# Designing a minibinder for an OsmC family protein

The target is an OsmC family protein from Candidatus Binatus sp.

Target sequence: MPATDSSQEPRHHRDVTVDAVGNSLNAEVKYGAMRWRLSGEDPAALDPVSSFLGALGGCLLMSLRVAARVRKVELGRSSVHVRANEKGHLREIKVELQVESNANDEQLHRLVEVAERGCHIRNLIRDEIAFGLTVTRISALRAASEEHG

Starting binder sequence: QTDIDIFAAPSSNKENGYFLALRRPDGSVVLKYLTPEEVEAYDNTPDESSGLSDKELVDLIKSIL

The predicted pose of the binder on its target:
């Protein structure tokens, strides 16, 4: 029975090291062999908040694609635009998903609903933050043989 | 005809369950709130595509990502 439960164990070990860069507002993030920079002072560099928005968008996209695969709904190209309002009292996050699919609106909304519920990062966002999530079907898929390529 | 949307409860509404949005021919929308038992039944209904319910699919997504 719990075979699916044991498959979850690799997920509980997620380690990241973040090192300060001198006295600057820059940091180096290290995950295994991967290295990337975050900056609180360089407007041309990725800041921590934008990095979080990217992680949120990625999690939602990947969750959507898992849901679509299980439901046998083909998705073509897909993208997400994530925006945050951090001025003062109420923080708001808006997520706009765009997908190529032959699925009807009901199928797409059902997929997005389960994807949102299954997304770890979404589930960490406090209830007090206004959160909007929309999906738009931007085009139909081409012939099925082309989509297999 | 009627469009039916089933919304996940907002985080603040987890205890309140789901509602159905029914679109009438004149374009107006009517909400029907589901009881906790109706939500549970819907969420646990196996889907034809894979045999997984929505609840099981949510759990699968969490286990992968």
């Amino acid at each position: 029975m719990p075979a699916t439960d044991s498959s979850q164990e690799p997920r509980h070990h997620r380690d990241v090291t973040v090192d300060a860069v001198g006295n600057s507002l820059n940091a180096e993030v290290k995950y295994g062999a991967m290295r990337w920079r975050l900056s609180g002072e360089d407007p041309a560099a990725l800041d921590p908040v934008s990095s979080f928005l990217g992680a949120l968008g990625g999690c939602l996209l990947m969750s959507l694609r898992v849901a679509a695969r299980v439901r046998k709904v083909e998705l073509g190209r897909s993208s997400v635009h994530v925006r945050a309002n951090e001025k003062g009292h109420l923080r708001e996050i808006k997520v706009e998903l765009q997908v190529e699919s032959n699925a009807n609106d009901e199928q797409l909304h059902r997929l997005v609903e389960v994807a949102e519920r299954g997304c770890h990062i979404r589930n960490l966002i406090r209830d007090e933050i206004a959160f909007g999530l929309t999906v738009t079907r931007i085009s139909a898929l081409r012939a099925a043989s082309e989509e297999h390529g | 005809q009627t469009d039916i949307d089933i919304f996940a409860a907002p985080s603040s509404n987890k205890e309140n369950g789901y509602f159905l949005a029914l679109r009438r021919p004149d374009g107006s929308v009517v909400l029907k709130y589901l009881t906790p038992e109706e939500v549970e039944a819907y969420d646990n209904t196996p889907d034809e595509s894979s045999g997984l319910s929505d609840k099981e699919l949510v759990d699968l997504i969490k286990s992968i990502l």

All structures and outcomes here are model-based predictions, untested by experiment.

## The binder's helices and connecting loop

Does Asp47Ile + Lys55Arg + Leu57Phe gain or lose affinity compared with the template, meaning the best design so far?

Prediction: It loses a great deal of affinity. In the template, binder Asp47 forms a salt bridge with target Arg110, and binder Leu57 nestles against target Ala67, Val70, Arg71 and Val114. Binder Lys55 only grazes target Arg117. The variant cannot be placed reliably, so lost charge pairing and crowding by phenylalanine are only possible causes.

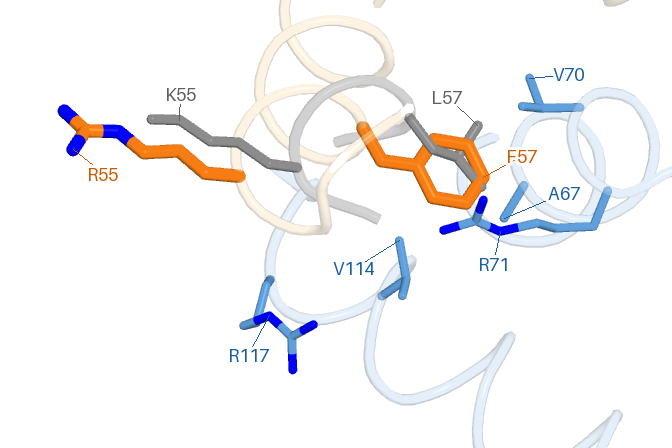
Leu57Phe and Lys55Arg near target Ala67, Val70, Arg71, Val114 and Arg117, with old side chains gray, new ones orange and target residues blue. These views use one predicted model apiece and draw its polar contacts as dashes; only those that persist from model to model count as bonds in the text.

Is Asp43Glu bad news for binding?

Prediction: Yes, binding suffers. Asp43, in the binder's first helix, forms a salt bridge with target Arg117. Glutamate keeps the charge yet yields no dependable pose, suggesting that side-chain length matters.

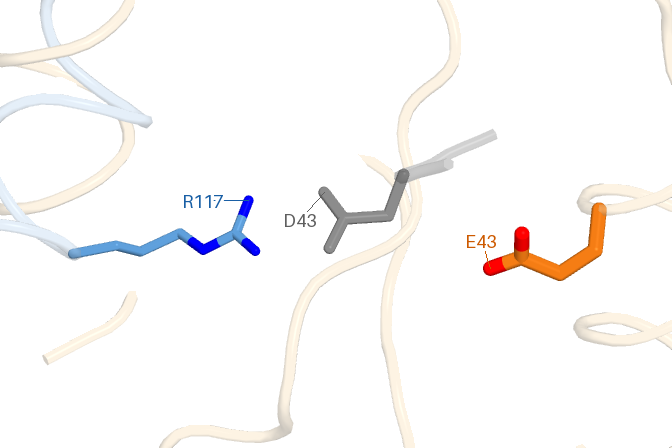
Asp43Glu laid onto the template's pose, beside target Arg117.

Where does Asp47Val + Leu57Gln + Ile61Thr stand relative to the template?

Prediction: Behind it. Leu57 and Ile61 form a nonpolar face on the binder's second helix, the latter touching target Ser63, Val66, Val114 and Gly118. Making that face polar while removing the binder's Asp47 salt bridge plausibly hurts, though the new contacts are uncertain.

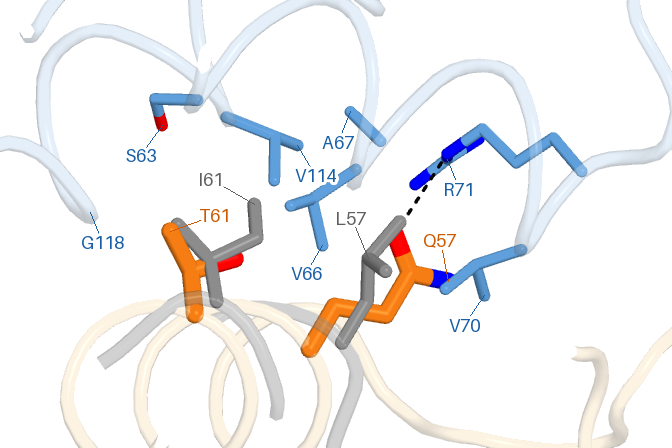
Leu57Gln and Ile61Thr near target Ser63, Val66, Val70 and Val114.

Is Asp43Met a gain, a loss or a wash?

Prediction: A loss. Methionine cannot form the salt bridge to target Arg117, and no clear pose emerges. Together with the glutamate result, this suggests a preference for a short acidic side chain.

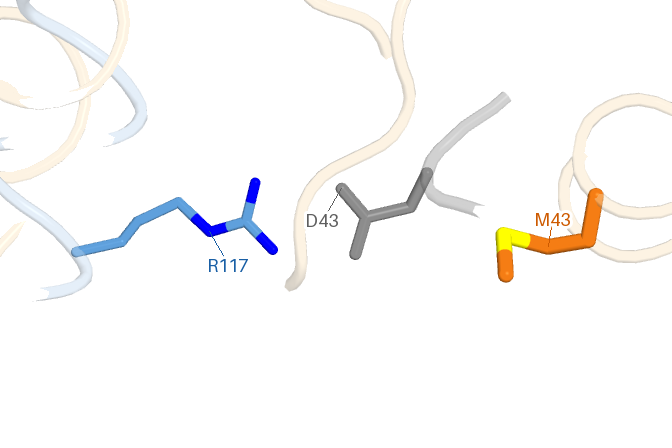
Asp43Met laid onto the template's pose, beside target Arg117.

Does Leu57Ile + Leu60Gly + Lys62Leu give a stronger binder, a weaker binder or no change?

Prediction: A weaker binder. Binder Lys62 lies against target Gly118 and His120, while binder Leu60 hardly reaches target Val70. Glycine may loosen the second helix, and the other substitutions may fit poorly, but without a trustworthy pose the cause stays open.

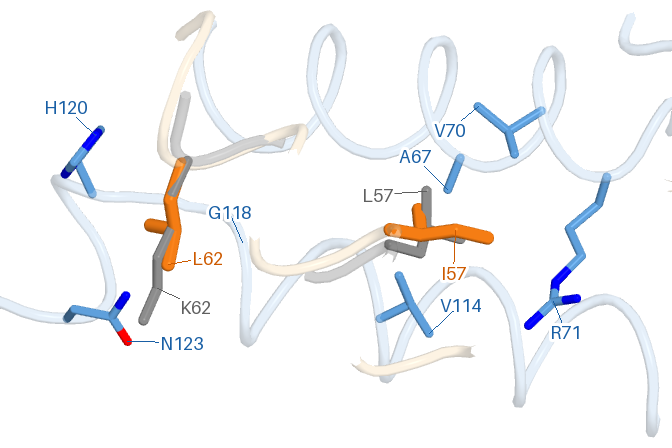
Leu57Ile and Lys62Leu near target Val70, Val114, Gly118 and His120.

Does Leu60Tyr gain or lose affinity?

Prediction: Neither; affinity is roughly conserved. The larger ring rests on target Val66 and Val70, and binder Ile64 also reaches target Val66. The added contact brings no clear benefit, so the starting design remains the template.

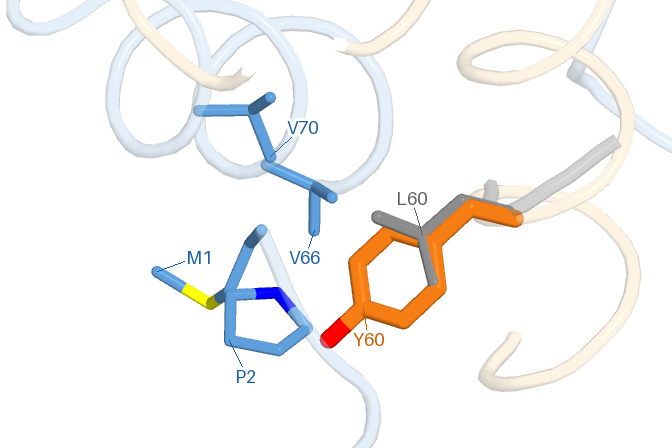
Leu60Tyr near target Val66 and Val70.

Is Asp47Thr + Leu52Ala + Leu57Ser bad news for binding?

Prediction: Yes, binding suffers. Binder Leu52 hydrogen-bonds to target Arg71 through its backbone, as alanine also could. Losing the binder's Asp47 charge and Leu57 packing seems the likelier cause, although the variant's placement is unresolved.

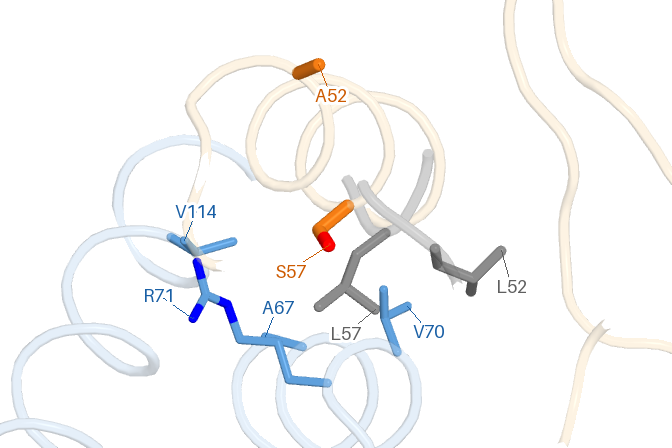
Leu57Ser and Leu52Ala near target Ala67, Val70, Arg71 and Val114.

## The binder's other loops and second strand

Where does Phe7Asp + Glu15Lys + Pro25Ile stand relative to the template?

Prediction: Far ahead, and it becomes the template. None of these loop positions has a steady target contact beforehand. Now the pose shifts: binder Asp7 forms a salt bridge with target Lys94, despite lying near target Glu92, and binder Ile25 leans on target Arg137. Binder Lys15 makes no lasting contact.

On the binder's first strand, Tyr18 gains contacts with target His109 and Glu116, and binder Leu20 also meets that histidine. A better-seated strand may explain the gain, but no single substitution can take the credit.

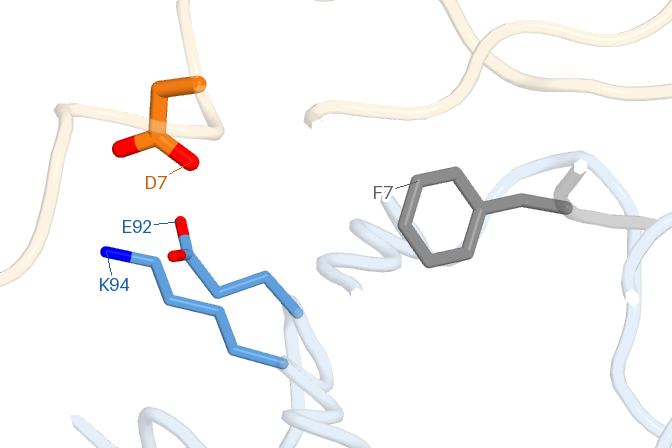
Phe7Asp near target Glu92 and Lys94, with the old binder laid onto the new pose.

Is Lys32Met a gain, a loss or a wash?

Prediction: A gain, carried into the template. This second-strand position gives up a salt bridge with target Glu106 but now packs against target Asp105 and Glu106 as well as His109. Binder Tyr18 adds packing with target His109 and Val112 and a hydrogen bond to target Glu116. The closer fit apparently outweighs the losses, which include a backbone bond from binder Ala21 to target Leu133.

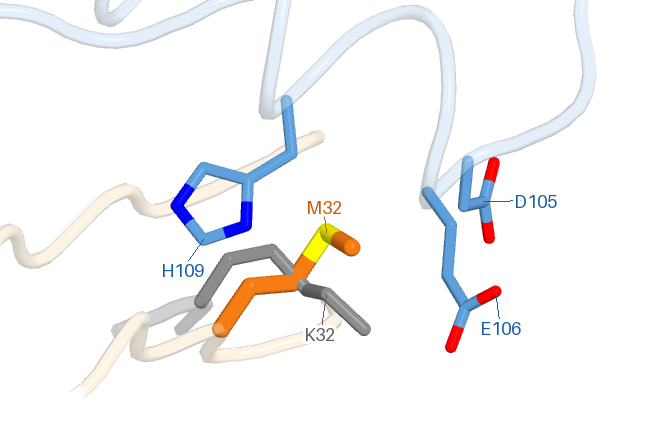
Lys32Met near target Asp105, Glu106 and His109.

## Across the helix and strand faces

Does Leu57Lys give a stronger binder, a weaker binder or no change?

Prediction: A weaker binder. Lysine loses leucine's contacts with target Ala67 and Val114 and brings positive charge near target Arg71 and Arg110. Binder Ser49, Ser50 and Leu52 also lose contacts with target Arg71. Repulsion and poorer nonpolar packing probably both contribute.

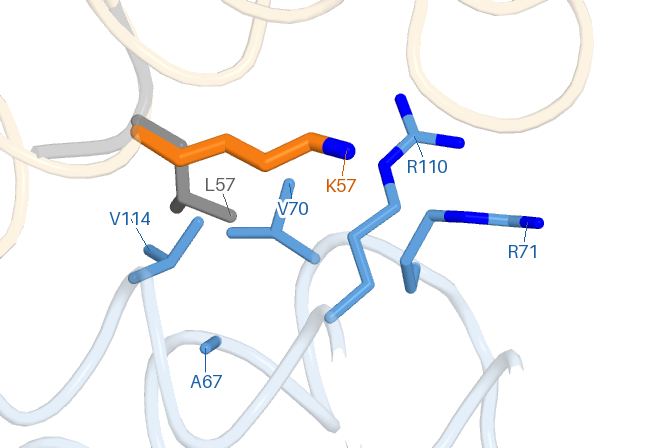
Leu57Lys near target Ala67, Val70, Arg71, Arg110 and Val114.

Does Leu22Asn + Leu52Ile + Leu65Ile gain or lose affinity?

Prediction: It loses affinity. On the binder's first strand, Asn22 trades packing against target Asp105 and Leu108 for a hydrogen bond to that aspartate and contact with target Val135. Both isoleucines retain their backbone bonds, though binder Ile65 touches target Val66 in place of Ser63. Lost nonpolar contact at binder position 22 is one possible cause.

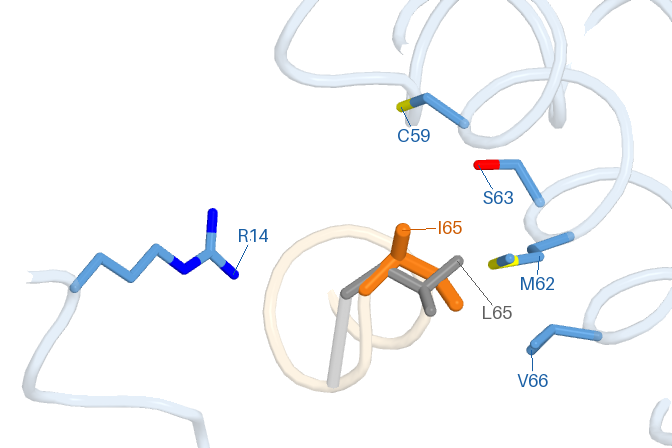
Leu65Ile near target Arg14, Met62, Ser63 and Val66.

Is Val39Tyr bad news for binding?

Prediction: Yes, binding suffers badly. Val39, in the binder's first helix, sits against target Glu113. Tyrosine instead hydrogen-bonds to target Arg117, the pose shifts, and binder Tyr18 loses its packing against target His109, Val112 and Glu113. The new ring is probably too bulky for this spot.

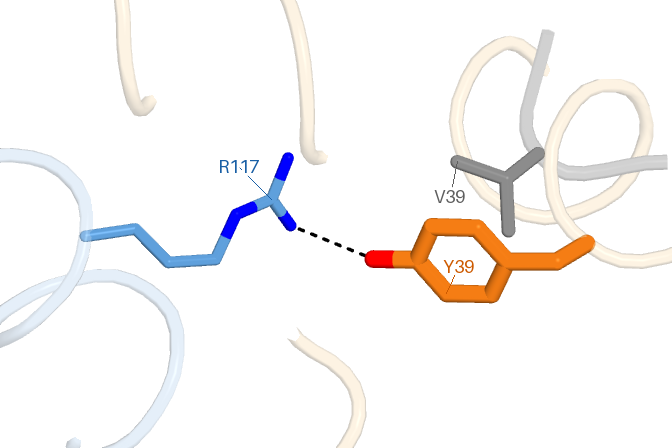
Val39Tyr near target Arg117, with the old binder laid onto the new pose.

## In and around the binder's strands

Where does Ser11Asn + Leu20Lys + Leu65Phe stand relative to the template?

Prediction: Behind it. Binder Leu20 covers target His109, Val112, Leu133, Thr134 and Val135. Lysine covers less of this patch while forming salt bridges with target Glu113 and Glu116, and binder Tyr18 loses packing on that helix. The new charge pairs may not repay those losses. Binder Asn11 has no steady contact and binder Phe65 swaps target Ser63 for Val66, so other causes remain possible.

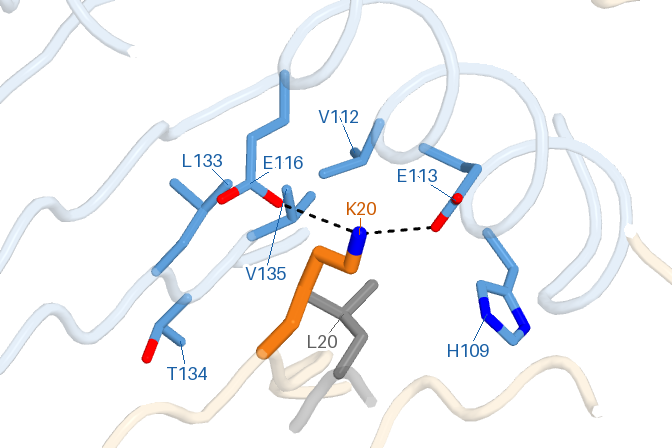
Leu20Lys near target Val112, Glu113, Glu116 and Leu133.

Is Arg24Asn + Ile25Pro + Tyr42Glu a gain, a loss or a wash?

Prediction: A large loss. The salt bridge from binder Arg24 to target Asp105 disappears, although binder Glu42 gains one with target Arg110. Binder Pro25 still touches target Arg137, but binder Tyr18 loses contacts with target His109, Val112 and Glu116. Changes at the strand's end may unsettle its fit, though none is tested alone.

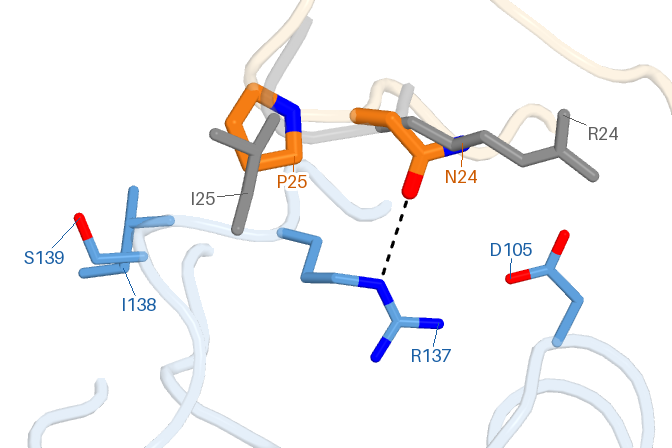
Ile25Pro and Arg24Asn near target Asp105, Arg137 and Ile138.

Does Leu20Ser + Leu22Arg + Arg23Gln give a stronger binder, a weaker binder or no change?

Prediction: A much weaker binder. In the template, both leucines pack against the target, and binder Arg23 pairs backbone to backbone with target Val135 and Arg137. In the shifted pose, these positions lose nearly all contact, and binder Ala21 loses its backbone bond to target Val135. Strand pairing probably depends on the neighboring nonpolar side chains.

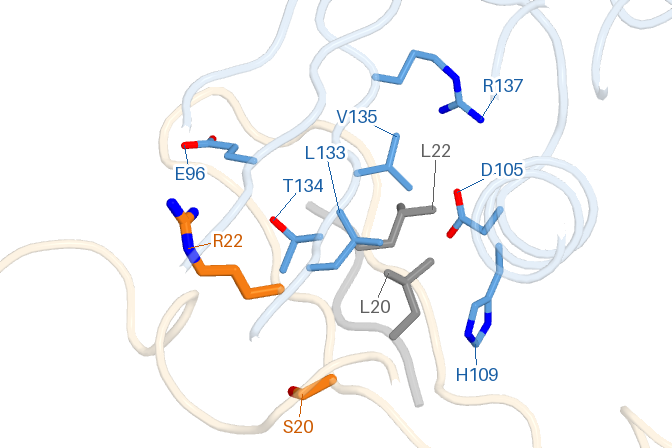
Leu20Ser and Leu22Arg near target Asp105, His109, Leu133 and Val135.

Does Ile25Pro + Met32Lys + Ala41Lys gain or lose affinity?

Prediction: It loses a great deal of affinity. Binder Lys32 recovers its salt bridge with target Glu106, while binder Tyr18 gives up the contacts it gains with Met32. Binder Pro25 touches target Arg137 and Ile138, and binder position 41 has no steady contact either way. Undoing Lys32Met likely contributes, but the contacts do not fully explain so large a loss.

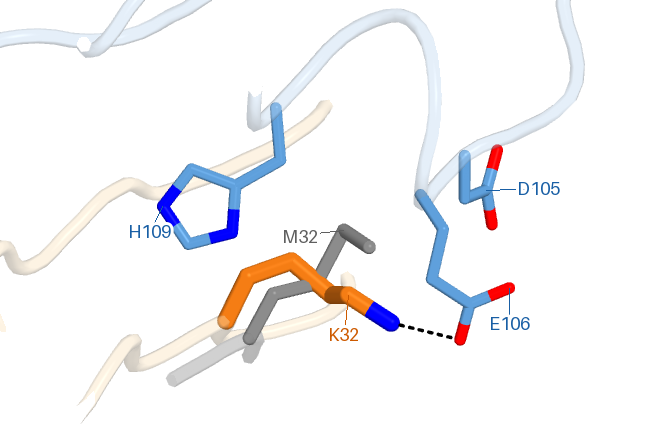
Met32Lys near target Asp105, Glu106 and His109.

## The whole interface

The best design carries Phe7Asp + Glu15Lys + Pro25Ile + Lys32Met and is predicted to bind far better than the start.

Final sequence: QTDIDIDAAPSSNKKNGYFLALRRIDGSVVLMYLTPEEVEAYDNTPDESSGLSDKELVDLIKSIL

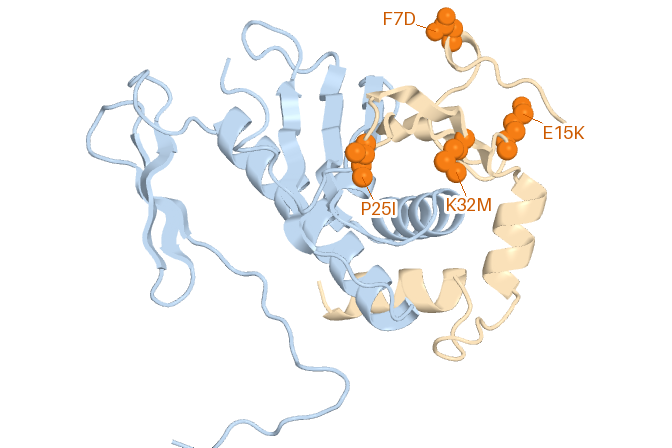
The final complex, with the target pale blue, the binder pale orange and side chains that differ from the start as orange spheres.

The predictions favor a binder strand whose Ala21 and Arg23 backbones pair with the target strand at Val135 and Arg137. Around it, they favor nonpolar binder residues at 20, 22 and 32, an aromatic Tyr18 seated on target His109 and Val112, and binder Arg24 opposite target Asp105. Isoleucine looks preferable to proline at binder position 25, though that change is never isolated.

On the helical side, the modelled interface rests on aliphatic binder Leu57 and Ile61 covering the target patch around Val66, Val70 and Val114. Short acids at binder positions 43, 47 and 54 meet the target's Arg71, Arg110 and Arg117, and a compact valine suits binder position 39.

The predictions argue against a bulky ring at binder position 39, positive charge at 57, a longer side chain at 43 and, more tentatively, polar residues at 20 and 22. Here a new salt bridge or hydrogen bond tends not to repay the packing lost alongside it.